Interviewer: The target is glutaminase from Clavibacter, possibly just one domain of it.

Target sequence: MTAPGTGDDDARAAAADLQELLRATVVELRSRRAPEEALAEVRAKRSFGPIKRQPAMVPVGRAWRLGVLLLSADGSLRRTGSITRAVEPTRSQGLDSGVEARKEARRQAVRAFEEGDAVDYDWEPIALDAESLARGSGPLSLRGRELRVQWGPNAHETRPLAAYLADRIEVLGMG

Starting minibinder: DADEVLSELRHFRLSRFERSIIDEYLRVRRFRDRRRRRGRRDPAADRDLEPLERELAFILRSKIRAADAAAAFARAAR

Backbone model:
Amino acid sequence: MTAPGTGDDDARAAAADLQELLRATVVELRSRRAPEEALAEVRAKRSFGPIKRQPAMVPVGRAWRLGVLLLSADGSLRRTGSITRAVEPTRSQGLDSGVEARKEARRQAVRAFEEGDAVDYDWEPIALDAESLARGSGPLSLRGRELRVQWGPNAHETRPLAAYLADRIEVLGMG
Amino acid sequence: DADEVLSELRHFRLSRFERSIIDEYLRVRRFRDRRRRRGRRDPAADRDLEPLERELAFILRSKIRAADAAAAFARAAR
């Protein structure tokens, strides 16, 4: 059921508020010289005959990691997925398939990035237009015109986006 | 201290992001500890652990704050 005018006005205002907030956040992060992380996609390589090739990480940009959000300098926003570091994996032997998968991601990162780089992968883009925000866009949602972010897995783990970003800027800048 | 934070966090449901932070912290720490036992310094690993420790502390504070707020809401709704 579509509410007349008021809901659309709130979403349009929220989208404008979001653009201004992200722009201001980029300015602040640059002012503080906050560290950026590498963005990667994990892409399957083409196979040639019977030789099976392992997936590779491909660099696709950079972003500040602000908790559950990745913000690029051009204002694009992504939901944080997984992180790894381009360092040699430990020689631990585990029965957990998650441990082995994360070891493989680290190997891929070492091959594609400088040693010690923090690499974000399996992220999801966040649509920033009014219609997307009205429906909920990734971790973003609206309460009226107020932008909120879900920072945890539980439904009640939401905060005003502006407050969340301010806290994340302080944490990132302390380092 | 990070071990205390990790112990507390096992009482909460964790997102993929939060698990990824814990996993990366433990891996970097294990890598650093292994090198230290061999007499090698690794300033990059030390530098990388500090922000991960801050992330863990931030996650725990957020979990506690959210749990306190949920408990307060449940009391008011009764």
């Amino acid at each position: 059921m579509t509410a007349p005018g008021t809901g659309d006005d709130d979403a349009r205002a929220a989208a404008a508020d979001l653009q201004e907030l992200l722009r201001a956040t980029v300015v602040e992060l640059r002012s503080r010289r906050a560290p950026e992380e590498a963005l990667a996609e994990v892409r399957a390589k083409r196979s040639f005959g019977p030789i099976k090739r392992q997936p590779a990480m491909v660099p696709v940009g950079r972003a500040w990691r602000l908790g559950v959000l990745l913000l690029s300098a051009d204002g694009s926003l992504r939901r944080t997925g997984s992180i790894t570091r381009a360092v040699e994996p430990t020689r631990s032997q585990g029965l957990d398939s998650g441990v082995e998968a994360r070891k493989e991601a680290r190997r891929q990162a070492v091959r594609a990035f400088e040693e010690g780089d923090a690499v974000d992968y399996d992220w999801e883009p966040i649509a920033l237009d009014a219609e997307s925000l009205a429906r909920g866009s990734g971790p973003l949602s609206l309460r009226g015109r107020e932008l909120r972010v879900q920072w945890g897995p539980n439904a009640h783990e939401t905060r005003p986006l502006a407050a969340y970003l301010a806290d994340r800027i302080e944490v990132l800048g302390m380092g | 201290d990070a071990d205390e934070v990790l112990s507390e966090l096992r009482h909460f449901r964790l997102s993929r992001f939060e698990r990824s932070i814990i996993d990366e912290y433990l891996r970097v720490r294990r890598f650093r500890d292994r090198r230290r036992r061999r007499g090698r310094r690794d300033p990059a690993a030390d530098r990388d652990l500090e922000p991960l420790e801050r992330e863990l502390a931030f996650i725990l504070r957020s979990k506690i704050r959210a749990a306190d707020a949920a408990a307060a809401f449940a009391r008011a709704a009764r």

Designer: The structures and outcomes discussed here come from a structural model and remain predictions, unverified by measurement.

Interviewer: Does the candidate with E18K and S62F gain or lose predicted affinity?

Designer: It loses predicted affinity. In the binder, E18 on helix 2 grazes the target's W151–P153 loop, and S62 on helix 3 rests against target W151. The candidate has no reliable placement, so crowding by phenylalanine is only a guess.

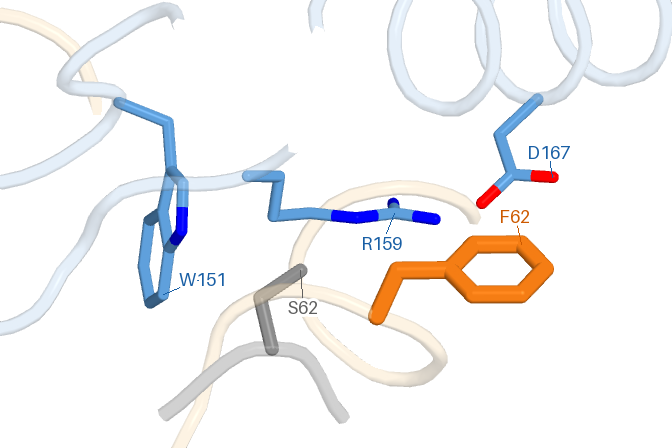
S62F overlaid near target W151, R159 and D167, with the old side chain gray, the new one orange and target residues blue. The close-ups each come from a single predicted structure, whose polar contacts are dashed; the text counts only contacts that most of the models share.

Interviewer: Is F58W alone expected to keep, gain or lose binding?

Designer: It is likely to lose binding. The binder's F58, on helix 3, lies against D167, R168 and V171 of a target helix. With tryptophan, the model finds no convincing arrangement, suggesting that the larger ring fits poorly.

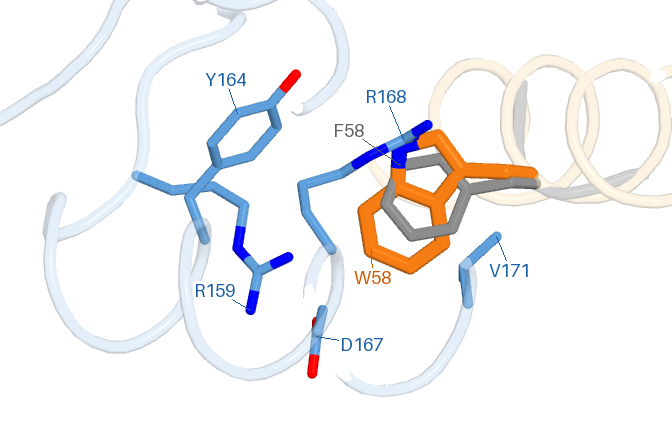
F58W overlaid near target Y164, D167, R168 and V171.

Interviewer: How does F58W together with S62W alter recognition of the target?

Designer: Predicted recognition worsens, again without a dependable placement. A second large ring, where serine meets the target's W151, does not rescue F58W.

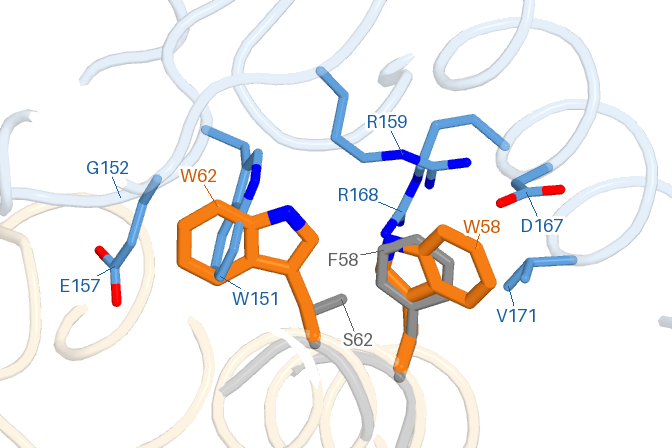
F58W and S62W overlaid near target W151, R159, D167 and V171.

Interviewer: Is the candidate with R13H and E55P better, worse or the same as the baseline?

Designer: Worse, by prediction, and its position is uncertain. The binder's loop residue R13 hydrogen-bonds to target P153 and N154, while E55 on helix 3 forms salt bridges with target R65 and R168. Histidine has less reach, and proline removes the charge and tends to disrupt helices; either could be responsible.

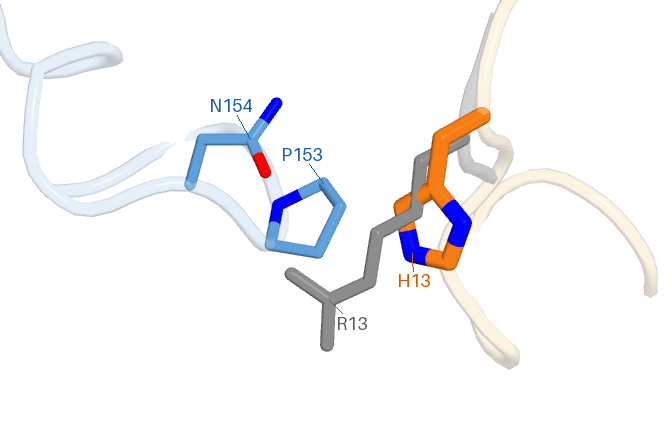
R13H overlaid near target P153 and N154.

Interviewer: Can S15L with E18Q out-bind the baseline?

Designer: Yes, by a wide predicted margin, and this becomes the baseline. The binder's loop residue S15 only brushes target P153, whereas leucine packs against both G152 and P153. Binder Q18 turns a marginal contact into a hydrogen bond with the target's W151 backbone. Nonpolar packing and a neutral hydrogen-bond donor seem to suit this loop, though their contributions cannot be separated. Binder E24 gives up its contact with target I83.

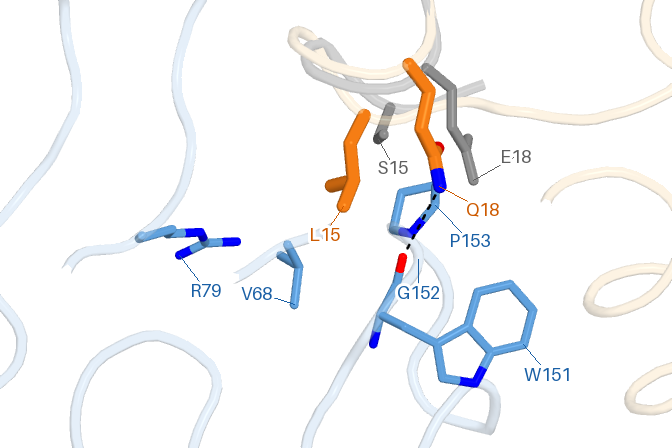
S15L and E18Q beside target W151, G152 and P153.

Interviewer: Do D23E and P51Y raise or lower affinity?

Designer: They raise predicted affinity, and both are carried forward. On binder helix 2, E23 keeps aspartate's packing and salt bridge with target R102. On helix 3, P51 has no lasting contact, but tyrosine reaches the target's V171 and L172, and binder E55 now touches V171 too. Covering that hydrophobic patch plausibly helps, although neither replacement appears alone.

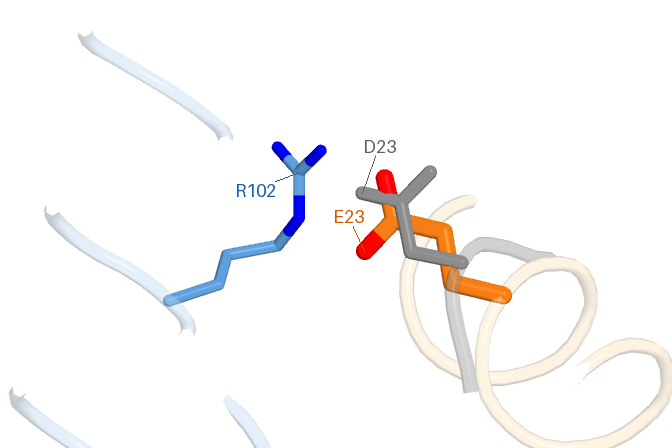
D23E beside target R102.

Interviewer: What is expected of A66D: is binding kept, gained or lost?

Designer: A large loss is likely. The binder's A66, on helix 3, sits against target W151; aspartate makes no stable contact. The binder shifts, and its E23 parts from target R102. A charge seems poorly suited to this spot beside an aromatic ring.

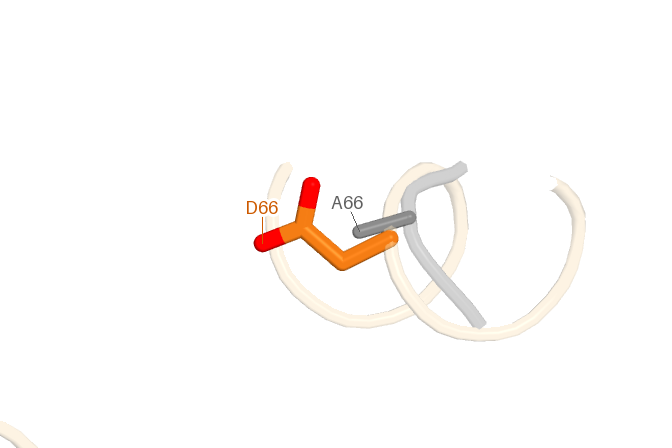
A66D, with the earlier binder overlaid on the candidate's pose.

Interviewer: And how does recognition change when S62M accompanies A66D?

Designer: It worsens in the prediction, though less sharply. Binder M62 keeps serine's contact with target W151 and adds R159. Binder D66 now touches target W151 and hydrogen-bonds to H156, but lies near the like-charged E157. Elsewhere, the binder's D48 gains a salt bridge with target R85, while its Y51 and E55 lose target V171. Methionine apparently cushions the aspartate's cost.

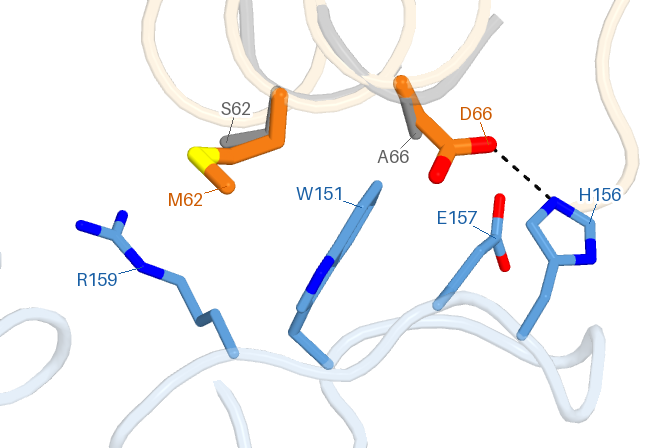
A66D and S62M beside target W151, H156, E157 and R159.

Interviewer: How does the candidate with R13A and L15H compare with the baseline?

Designer: Its predicted binding is far worse. Binder R13 and L15 together hold the target's G152–N154 stretch. Neither replacement keeps a contact, and the binder sits differently, perhaps because it loses both arginine's reach and leucine's nonpolar surface.

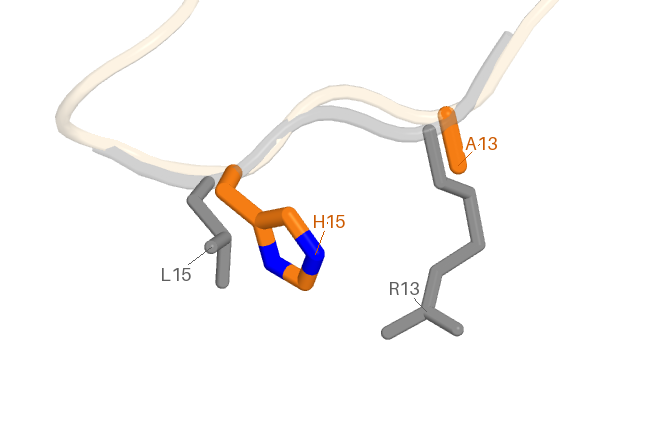
L15H and R13A, with the earlier binder overlaid on the candidate's pose.

Interviewer: Can R13H with S62G bind more tightly than the baseline?

Designer: No, it is predicted to fall far short. The binder adopts another pose, its H13 missing target P153 and N154 and its G62 missing W151. Glycine also tends to destabilize helices, so histidine need not be the sole cause.

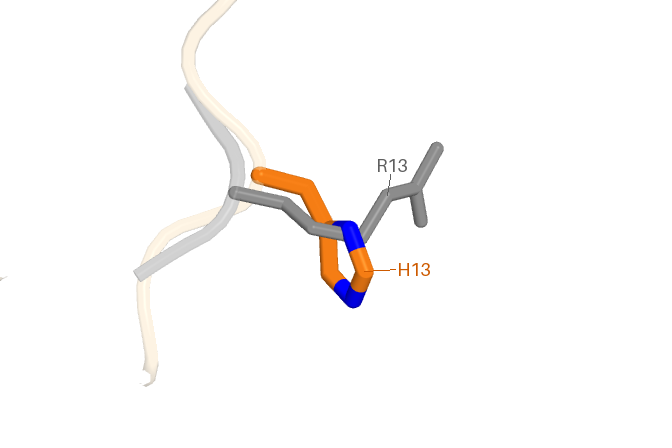
R13H, with the earlier binder overlaid on the candidate's pose.

Interviewer: Is affinity gained or lost with R13L and E24K?

Designer: Predicted affinity drops steeply. Binder L13 retains none of arginine's contacts. The binder's E24, on helix 2, pairs with target R85, which lysine would be expected to repel. In the altered pose, binder K24 instead pairs with target E37, close to the positive R65. A new salt bridge need not mean a better interface.

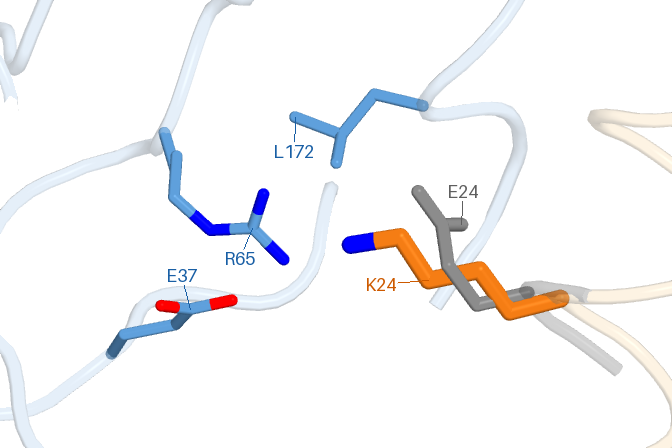
E24K near target E37, R65 and L172, with the earlier binder overlaid.

Interviewer: Should D48S with E55K keep, gain or lose binding?

Designer: It is likely to lose a great deal, and no trustworthy placement emerges. Binder D48, on helix 3, has no persistent contact in the baseline, whereas E55 pairs with target R65 and R168. Putting lysine between two arginines is the likelier culprit, although it is not isolated.

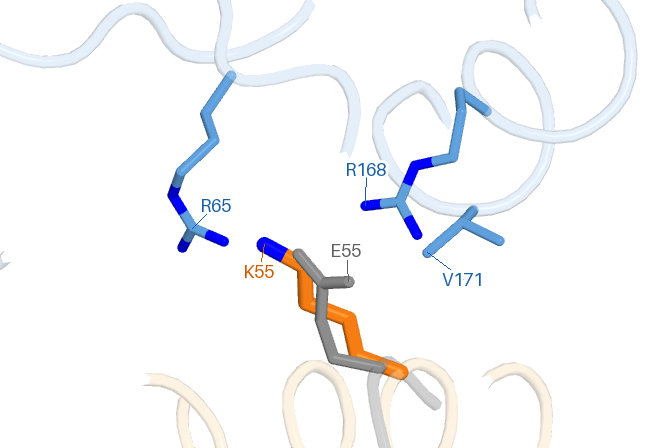
E55K overlaid near target R65, R168 and V171.

Interviewer: What do F17I and S20E do to recognition?

Designer: Modelled recognition becomes much worse. On binder helix 2, F17 nestles against target G67, V68, T80 and I83, while S20 skims S82 and I83. Neither replacement holds a contact, and the binder shifts, losing its grip on target R102 and V171. Isoleucine may not fill the ring's place, or glutamate may be too long.

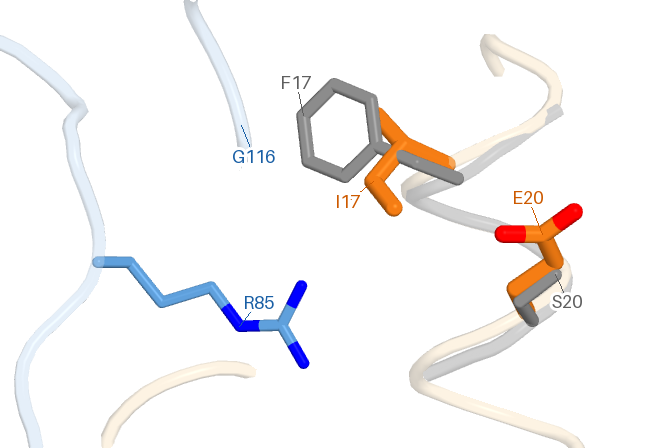
F17I and S20E with target R85 and G116, and the earlier binder overlaid.

Interviewer: Is A44R better, worse or the same?

Designer: About the same by prediction, so the baseline stays. Binder A44, on helix 3, has no regular contact. Arginine hydrogen-bonds to the target's E115 backbone and touches G116, but also approaches the positive R85. These effects may cancel.

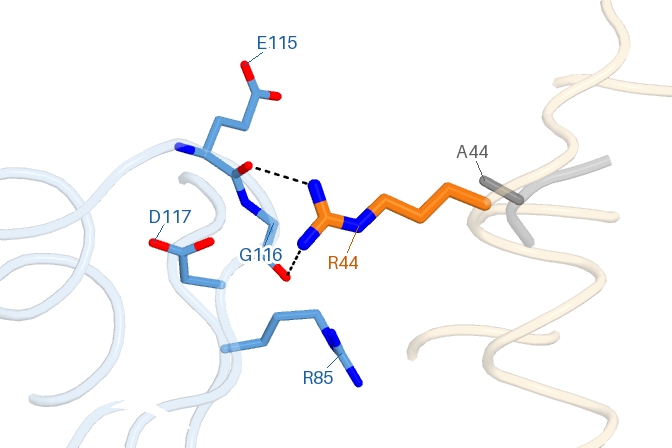
A44R beside target R85, E115 and G116.

Interviewer: Can R27M with Y51W out-bind the baseline?

Designer: No, predicted binding is far weaker, with no credible placement. Methionine should relieve repulsion between R27, on binder helix 2, and target R85 and R106. Tryptophan may be too bulky where binder Y51 meets target V171 and L172, but the contacts do not settle the cause.

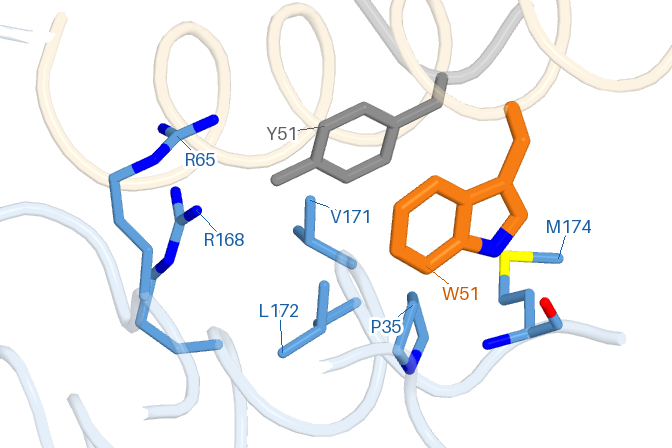
Y51W overlaid near target R168, V171, L172 and M174.

Interviewer: Does S20D gain or lose affinity?

Designer: It gains predicted affinity and is kept. Where the baseline's serine only skims the target's S82–I83 strand, aspartate packs against I83 and hydrogen-bonds to its backbone, though binder Y51 loses target V171. A short hydrogen-bond acceptor seems to fit here; the longer glutamate, alongside F17I, makes no such contact.

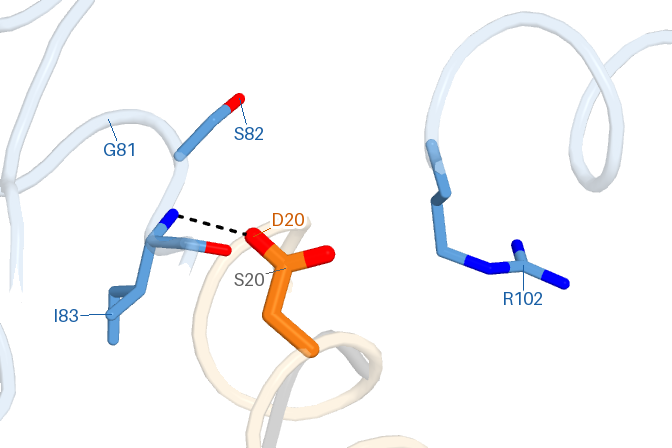
S20D beside target G81, S82, I83 and R102.

Interviewer: Which design comes out best overall?

Designer: The one carrying S15L, E18Q, S20D, D23E and P51Y. It is predicted to bind far better than the starting design, with a confidently modelled interface.

Final sequence: DADEVLSELRHFRLLRFQRDIIEEYLRVRRFRDRRRRRGRRDPAADRDLEYLERELAFILRSKIRAADAAAAFARAAR

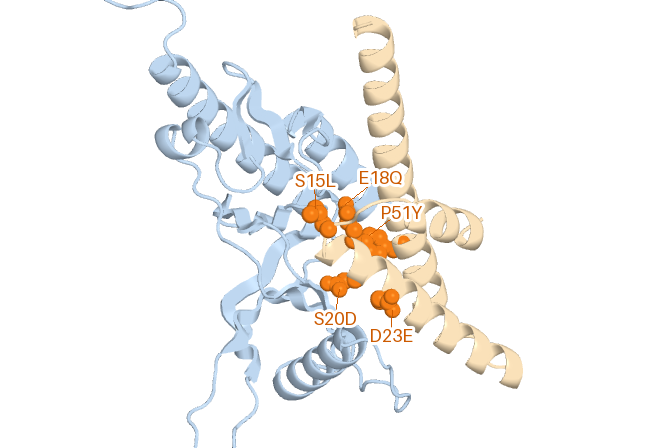
The whole final complex, with the target pale blue, the binder pale orange and side chains that differ from the start as orange spheres.

Interviewer: What does this target want from a binder?

Designer: Around the target's W151–N154 loop, the predictions favor binder R13 for hydrogen bonding, L15 for packing, Q18 as a neutral donor, and small, uncharged S62 and A66. They favor aromatic binder residues at F17, against target V68 and I83, and at Y51 and F58, along the target helix bearing V171 and L172. Acidic side chains suit the rest: binder D20 meets the target's I83 backbone, and binder E23, E24 and E55 meet target arginines, respectively R102, R85 with R106, and R65 with R168.

The clearest things to avoid in the binder are tryptophan at 58 and aspartate at 66. On the weaker evidence of paired replacements, the predictions also disfavor lysine at 24 or 55, large rings at 62, tryptophan at 51, and giving up R13 or F17.